The target was the NIF system FeS cluster assembly NifU C-terminal domain-containing protein from Actinomycetes.

Its sequence: MSAATDGPVIDQALSSFSDMMAADGYVLSWTPAEAESIVVRIDATPEACADCLVPAPVMQAIMTQALAETPYSVDHVVLPSEAAHG

The starting nanobody, numbered sequentially along its chain: QWQLVESGGGLVQAGGSLRLSCTASGFTSTILLMGWYRQTAGNEREWVALIVLGLGILYADSVKGRFTISRDNAKNTVYLQMNSLKPEDTAVYYCTALSITADGIFSMYWGQGTPVTVSS

Predicted complex (target, then binder):
């Protein structure tokens, strides 16, 4: 029987990546998806470096590695809206 | 006491070529990613070419077909072969590496930067 999503485990596993993103002006959050997967959302602050962000497949690979010792995986990554910047 | 040692920059005429290299040493954690970013005279740095463990090689659209990244695992060195250079490639090129420990701690590292100037 699956327990509810263990938020603290996920938060701890992603904390190092989250801190690196924050240094570039991006806020990482996540929500549960089916089973033991999560959807990770990246939001830009006004101070974000628009061209500093690695490609989404790279971010997903990095976070998959961060979660490797947990039962959780990344379903997909949601990037900041491109409409705000052109 | 990690190091990223960059070399190969300089001044070149449009249409010319340069080869950058970056040697990583002193890393005890797994290197997930190595590659190159650049920062143009405008302000923002941007990714150029990346080698990512488990994913492969990625290029920015602006350099596809002109730049080639490769890695010599025995030397822990990545190379960026830059051909058909254009004035808009003028930038400071930074080697980067991303490492991860067994318990999931990420660290991102940057070289000091290698200036490349492409004259028209």
């Amino acid at each position: 029987m699956s327990a509810a999503t263990d938020g603290p485990v996920i938060d701890q596993a992603l904390s190092s990546f989250s801190d690196m993103m924050a240094a570039d002006g991006y806020v990482l959050s996540w929500t549960p998806a089916e089973a033991e997967s999560i959807v990770v959302r990246i939001d830009a602050t006004p101070e974000a470096c628009a061209d500093c962000l690695v490609p989404a497949p790279v971010m997903q690979a990095i976070m998959t590695q961060a979660l490797a010792e947990t039962p959780y995986s990344v379903d997909h990554v949601v990037l900041p809206s491109e409409a705000a910047h052109g | 006491q990690w190091q990223l040692v960059e070399s190969g920059g300089g001044l070149v005429q449009a249409g010319g070529s340069l080869r950058l290299s970056c040697t990583a040493s002193g890393f005890t954690s797994t290197i997930l990613l190595m590659g190159w970013y650049r920062q143009t005279a405008g302000n923002e740095r941007e990714w150029v070419a990346l080698i990512v463990l488990g994913l492969g090689i990625l290029y920015a659209d602006s350099v596809k077909g002109r730049f080639t990244i490769s890695r010599d695992n025995a030397k822990n060195t990545v190379y960026l072969q830059m051909n058909s250079l254009k004035p808009e490639d003028t930038a400071v090129y930074y080697c980067t590496a991303l490492s991860i420990t067994a318990d999931g701690i990420f660290s991102m590292y940057w070289g000091q930067g290698t200036p490349v100037t492409v004259s028209s």

All the structures and binding outcomes here were computed, and none was measured.

The first variant changed phenylalanine 106 to proline, in the nanobody's CDR3 loop, and ranked lower than the start. Phe106 had lain against the target's Ser16, Phe17, Met20, Ile62 and Ala66, with a backbone hydrogen bond to Ser16. With proline, the binder could not be placed reliably. Proline restricts the backbone and lacks an amide hydrogen, so it may have disrupted that arrangement. The start remained the working design.

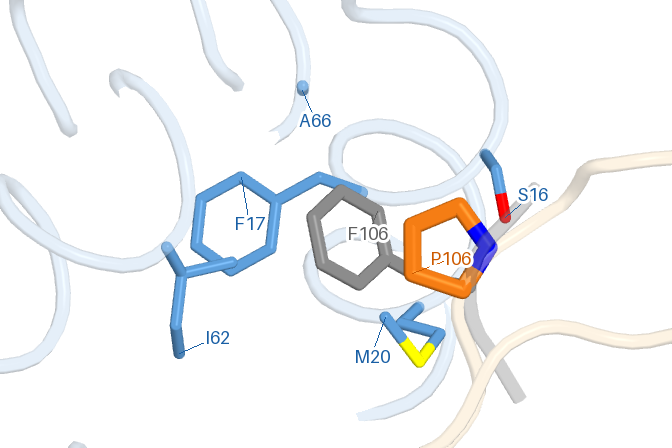
Phenylalanine 106 to proline, overlaid on the earlier pose, with the old side chain gray, the new one orange and target residues, including Ser16, Phe17 and Ile62, blue. Here and below, any dashes link polar atoms that lie close in one sampled model; the text goes by what most predictions agree on, which may be fewer bonds.

Nearby in CDR3, methionine 108 to asparagine scored level with the working design and was not kept. Met108 had only grazed the target's Met20, and asparagine found no lasting partner. A salt bridge from the binder's Arg45 to the target's Asp24 also disappeared, at no apparent cost.

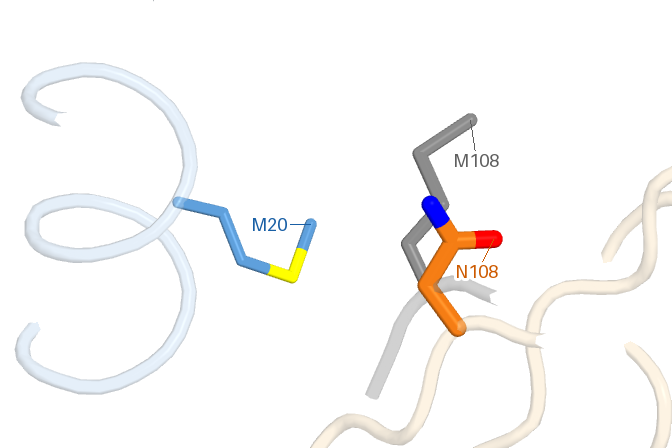
Methionine 108 to asparagine, beside the target's Met20.

Leucine 98 to glutamine, also in CDR3, was a predicted loss. The leucine had rested on Met20 and Ile62, both on target helices, whereas the variant gave no trustworthy pose. A polar amide probably made a poor partner for those two greasy side chains.

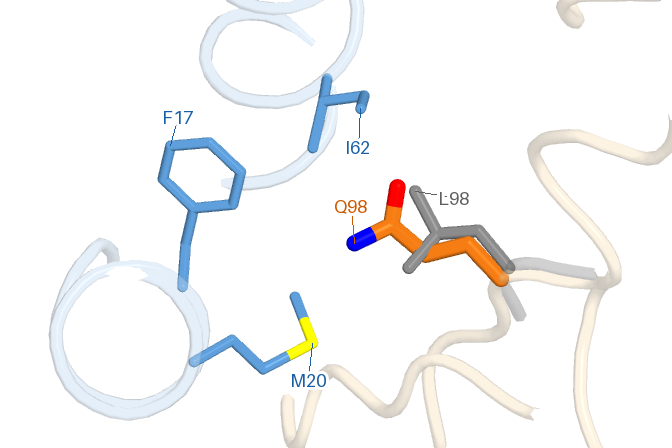
Leucine 98 to glutamine, near the target's Phe17, Met20 and Ile62.

The next variant combined leucine 98 to isoleucine with methionine 108 to arginine, and ranked higher. Ile98 kept the position hydrophobic, though it only brushed the target's Met20, Val54 and Ile62. Arg108 reached a target loop and hydrogen-bonded to the backbone of Cys52. Meanwhile, the binder's Arg45 moved its salt bridge from the target's Asp24 to Asp51, and the binder's Glu46 no longer sat near that aspartate's like charge. Neither mutation could be credited alone, and both entered the working design.

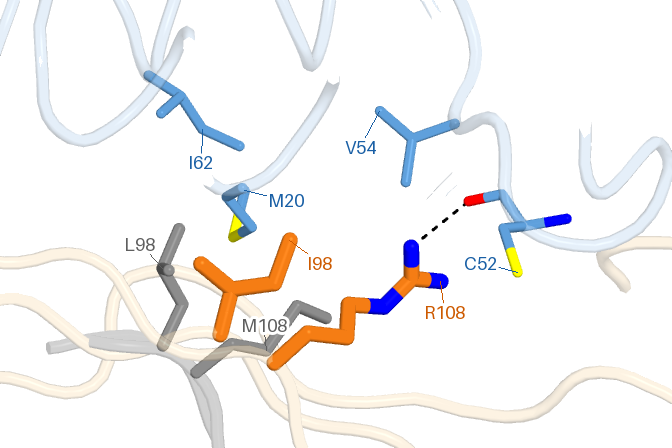
Leucine 98 to isoleucine and methionine 108 to arginine, with the target's Met20, Cys52, Val54 and Ile62.

In CDR1, leucine 32 to glutamine left the ranking about where it was. Leucine had skimmed the target's Ile62 and Gln65, and glutamine skimmed only Gln65. Such light contact presumably left little to lose, and the leucine stayed.

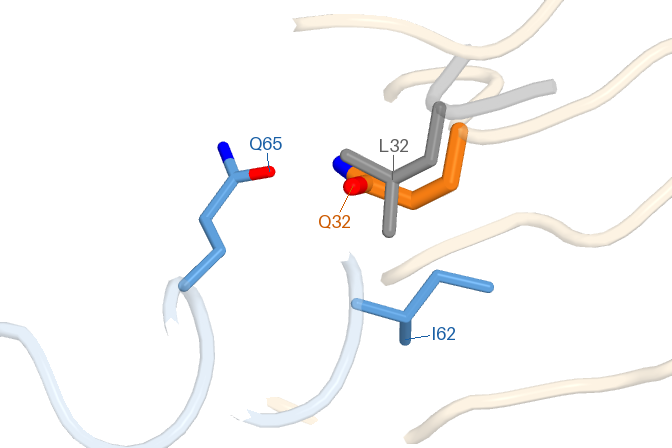
Leucine 32 to glutamine, facing the target's Ile62 and Gln65.

Back in CDR3, arginine 108 to tyrosine scored below the working design. The ring settled on the target's Met20, but the hydrogen bond to Cys52 was gone, as was the salt bridge between the binder's Arg45 and the target's Asp51. The new packing apparently did not repay those losses.

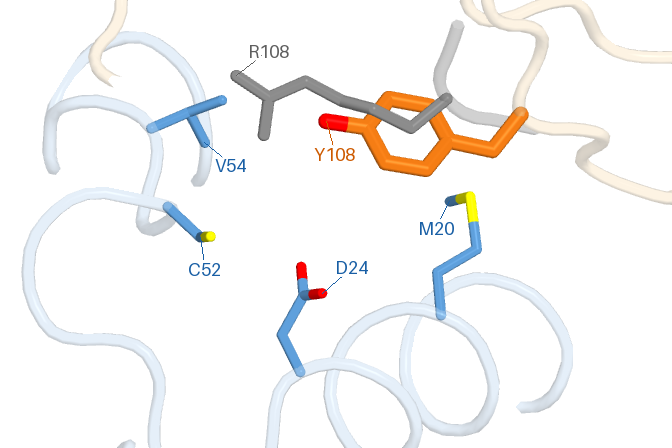
Arginine 108 to tyrosine, among the target's Met20, Asp24, Cys52 and Val54.

Arginine 108 to tryptophan ranked about even with the working design. It too gave up the hydrogen bond, but its larger ring spread over the target's Met20, Leu53 and Val54, and the binder's Arg45 kept its salt bridge. Either difference might explain why it fared better than tyrosine. Arginine was retained.

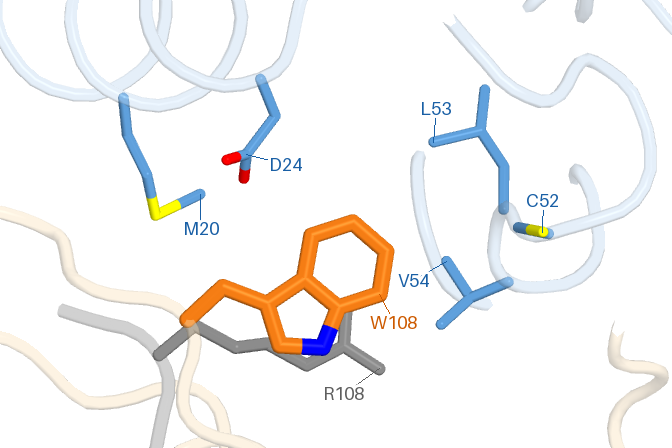
Arginine 108 to tryptophan, with target residues including Met20, Leu53 and Val54.

Glycine 104 to tyrosine, in the same loop, brought no predicted change. Where glycine had hardly met the target's Ser16, tyrosine made a backbone hydrogen bond to it and leaned on Gln65. The binder's Trp110 also met the target's Cys52. Added contacts were thus no guarantee of a higher rank, and glycine stayed.

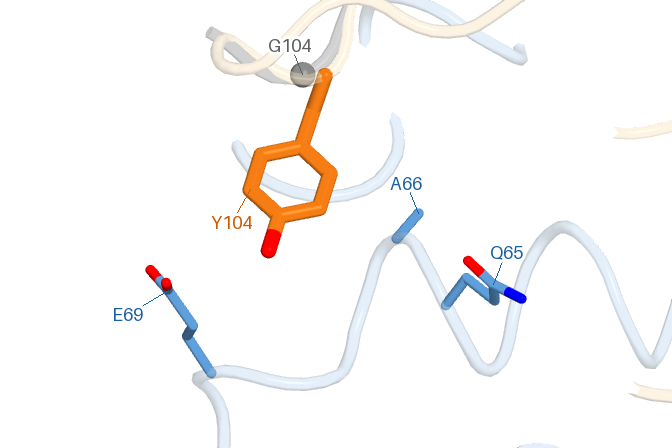
Glycine 104 to tyrosine, near the target's Gln65, Ala66 and Glu69.

Then came phenylalanine 106 to leucine, a large predicted gain. Leucine preserved the backbone hydrogen bond to the target's Ser16 and the packing on Phe17, Met20 and Ile62, while letting go of Ala66. The whole binder shifted. Its framework Tyr37 gained a hydrogen bond to the backbone of the target's Cys52, although its Arg45 lost the salt bridge to Asp51 and its Glu46 again approached that negative charge. Perhaps the smaller hydrophobic side chain let the nanobody seat itself better overall. This became the working design.

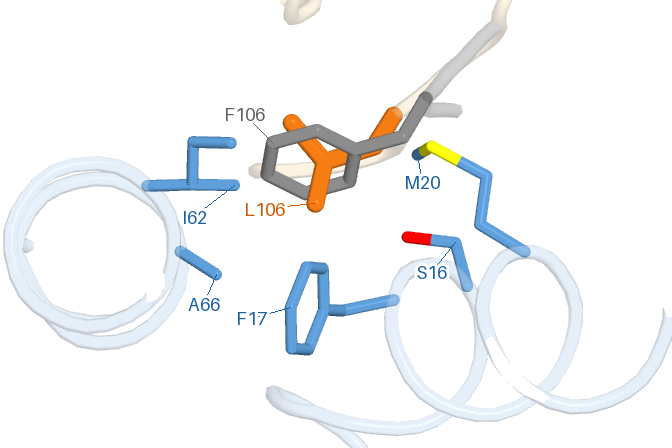
Phenylalanine 106 to leucine, among the target's Ser16, Phe17, Met20, Ile62 and Ala66.

Still in CDR3, isoleucine 100 to alanine ranked far lower. Isoleucine had pressed against the target's Gln65, while alanine held no stable contact. The effects spread: the binder's Trp47 lost a backbone-to-backbone hydrogen bond with the target's Asp51, and its Leu50 and Leu106 came off the target's Val54 and Ile62, respectively. The bulk of Ile100 seemed to brace the wider interface.

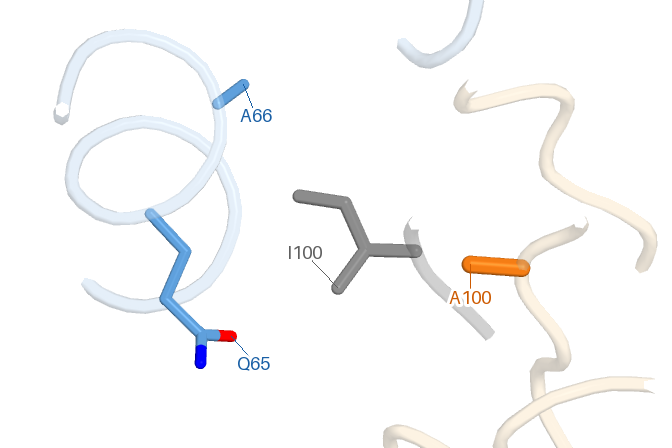
Isoleucine 100 to alanine, beside the target's Gln65 and Ala66.

Pairing leucine 58 to isoleucine, in CDR2, with isoleucine 100 to asparagine gave a large predicted loss. Ile58 covered the target's Pro55 and Val58 just as leucine had. Asn100, however, lost hold of the target's Gln65, and the same contacts elsewhere vanished as with alanine. That resemblance pointed to position 100, though the two mutations were not separated.

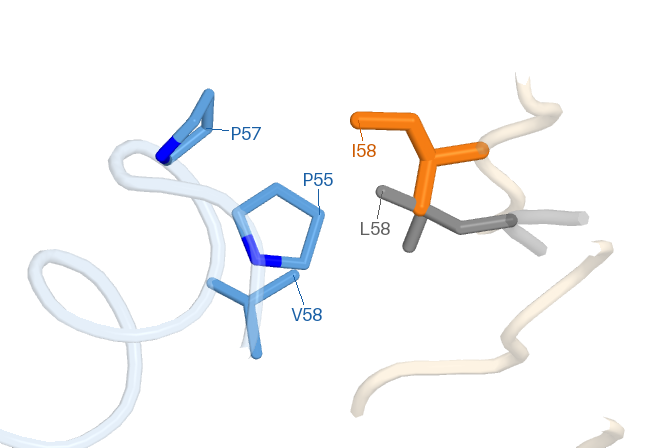
Leucine 58 to isoleucine, near the target's Pro55, Pro57 and Val58.

On its own, leucine 58 to tyrosine scored above the working design and was carried forward. Both side chains lay on the target's Pro55 and Val58, so the contacts did not explain the gain. Aromatic rings often stack well on proline, but nothing here established that as the cause.

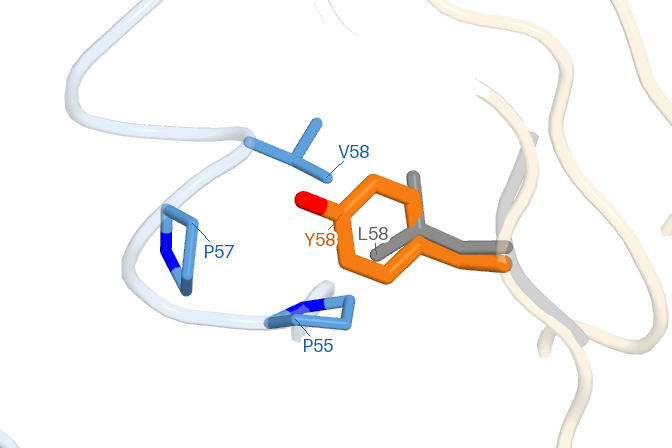
Leucine 58 to tyrosine, with the target's Pro55, Pro57 and Val58.

From there, tyrosine 58 to glutamate ranked about the same and was not adopted. Glutamate kept contact with the target's Val58 but not Pro55, and the binder's Leu50 joined it on Val58. A ring on the proline was evidently dispensable.

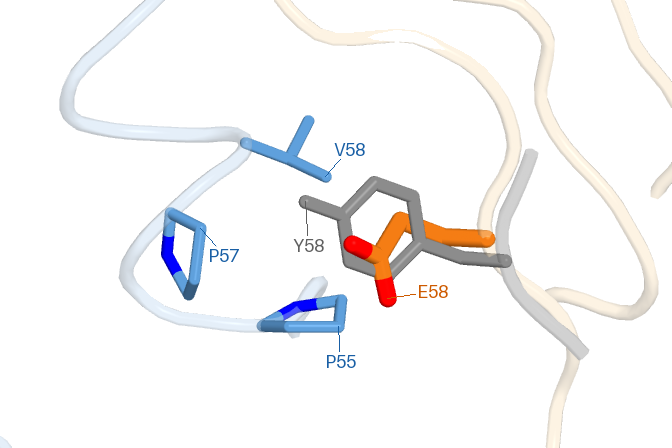
Tyrosine 58 to glutamate, facing the target's Pro55, Pro57 and Val58.

In CDR1, leucine 33 to glutamate ranked lower. Both residues made only glancing contact with the target's Val58 and Ile62, but the variant lost the hydrogen bond from the binder's Tyr37 to the target's Cys52. A charge beside that hydrophobic surface may have unsettled the fit.

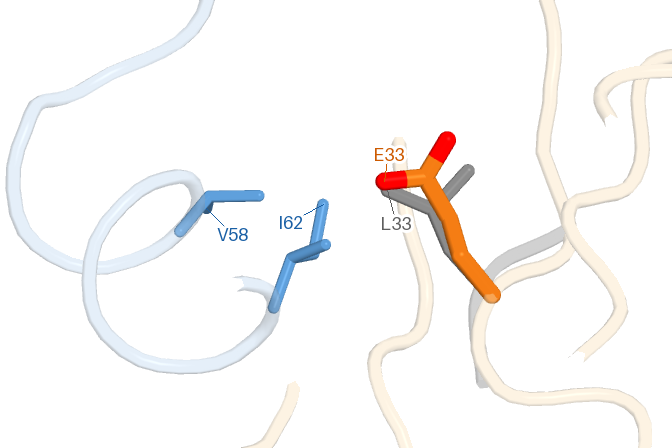
Leucine 33 to glutamate, near the target's Val58 and Ile62.

Tyrosine 58 to histidine scored on a par with the working design, which kept its tyrosine. Like glutamate, histidine held the target's Val58 and released Pro55. All three residues carry polar groups that leucine lacks, which may have suited this position.

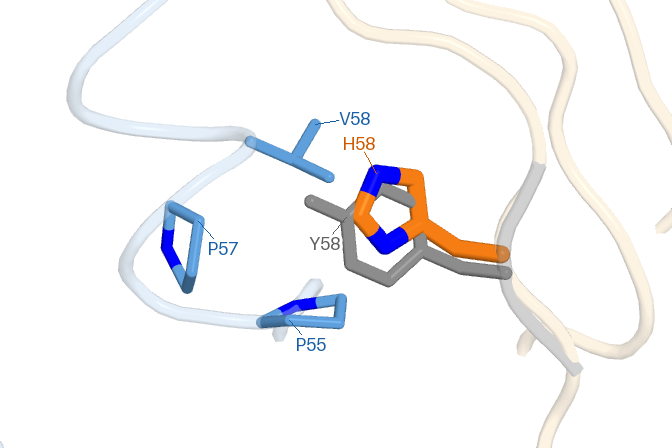
Tyrosine 58 to histidine, beside the target's Pro55, Pro57 and Val58.

Elsewhere in CDR2, leucine 55 to glutamate was neither a predicted gain nor a loss. The side chain left the target's Pro57 and Val58 for Ala61, while the binder's Tyr58 picked up Pro57. That exchange may have evened things out, and leucine remained.

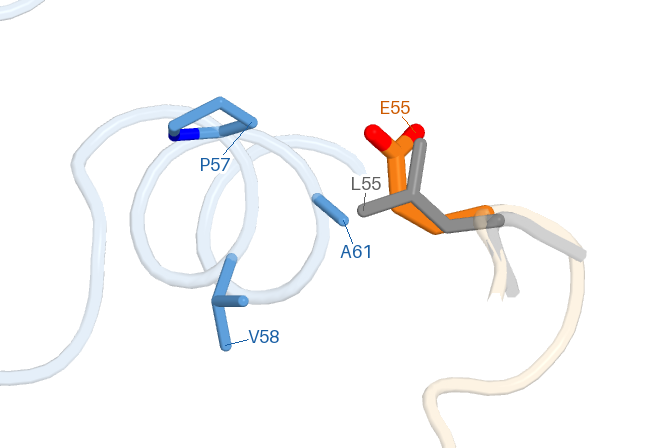
Leucine 55 to glutamate, with the target's Pro57, Val58 and Ala61.

In CDR3, isoleucine 105 to histidine ranked alongside the working design. Histidine sat more fully against the target's Ser16 than isoleucine had, and the binder's Arg108 gained a salt bridge to the target's Asp24. These additions brought no evident benefit, and the mutation was set aside.

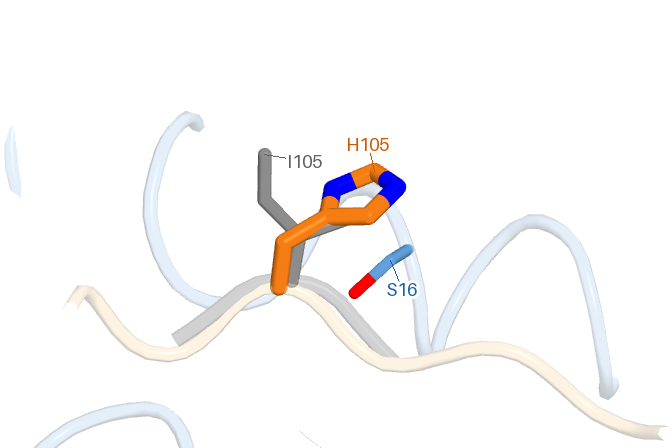
Isoleucine 105 to histidine, next to the target's Ser16.

Arginine 108 to isoleucine scored below the working design. By this stage arginine lay along the target's Met20 rather than bonding to Cys52, and isoleucine scarcely reached that methionine. The shorter, branched side chain probably could not span the gap in this pose.

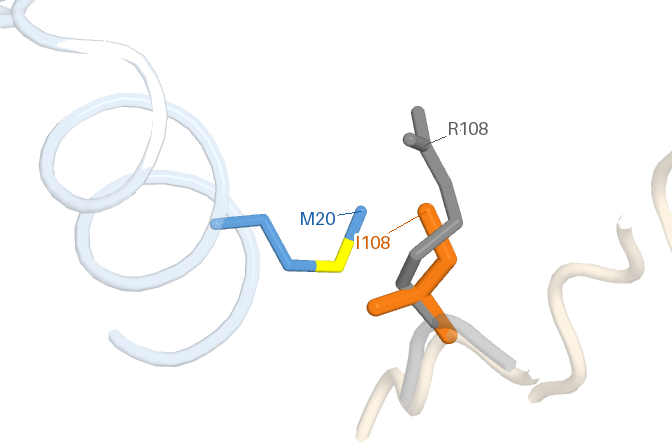
Arginine 108 to isoleucine, beside the target's Met20.

The best design overall therefore carried leucine 58 to tyrosine, leucine 98 to isoleucine, phenylalanine 106 to leucine and methionine 108 to arginine. It ranked far higher than the start, and its interface was predicted with confidence.

Its sequence: QWQLVESGGGLVQAGGSLRLSCTASGFTSTILLMGWYRQTAGNEREWVALIVLGLGIYYADSVKGRFTISRDNAKNTVYLQMNSLKPEDTAVYYCTAISITADGILSRYWGQGTPVTVSS

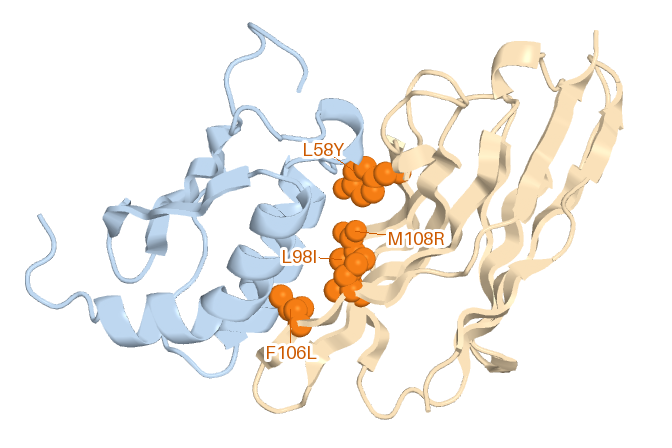
The whole final complex, with the target pale blue, the binder pale orange and the side chains that differ from the start as orange spheres.

So what did this target want from a binder? The predictions favored hydrophobic CDR3 side chains against its helices: leucine at 106 on the target's Phe17 and Ile62, with its backbone bonded to Ser16; isoleucine at 100 on Gln65; and an aliphatic residue at 98 by Met20. At binder position 108 they favored reach, with arginine matched by tryptophan in the earlier pose, but not by tyrosine.

Along the target's loop, the favored pose relied on the nanobody's framework, whose Tyr37 and Trp47 hydrogen-bonded to the target backbone from Asp51 to Leu53. CDR2 covered the target's Val58, and at binder position 58 tyrosine ranked above leucine, with glutamate and histidine doing about as well as tyrosine. Binder positions 32, 55, 104 and 105 each tolerated the one substitution tried.

The predictions argued against proline at 106, glutamine at 98, glutamate at 33, tyrosine or isoleucine at 108 and, most strongly, alanine and probably asparagine at 100. Overall, they seemed to favor side chains of the right size for the hydrophobic surface over simply adding contacts around it.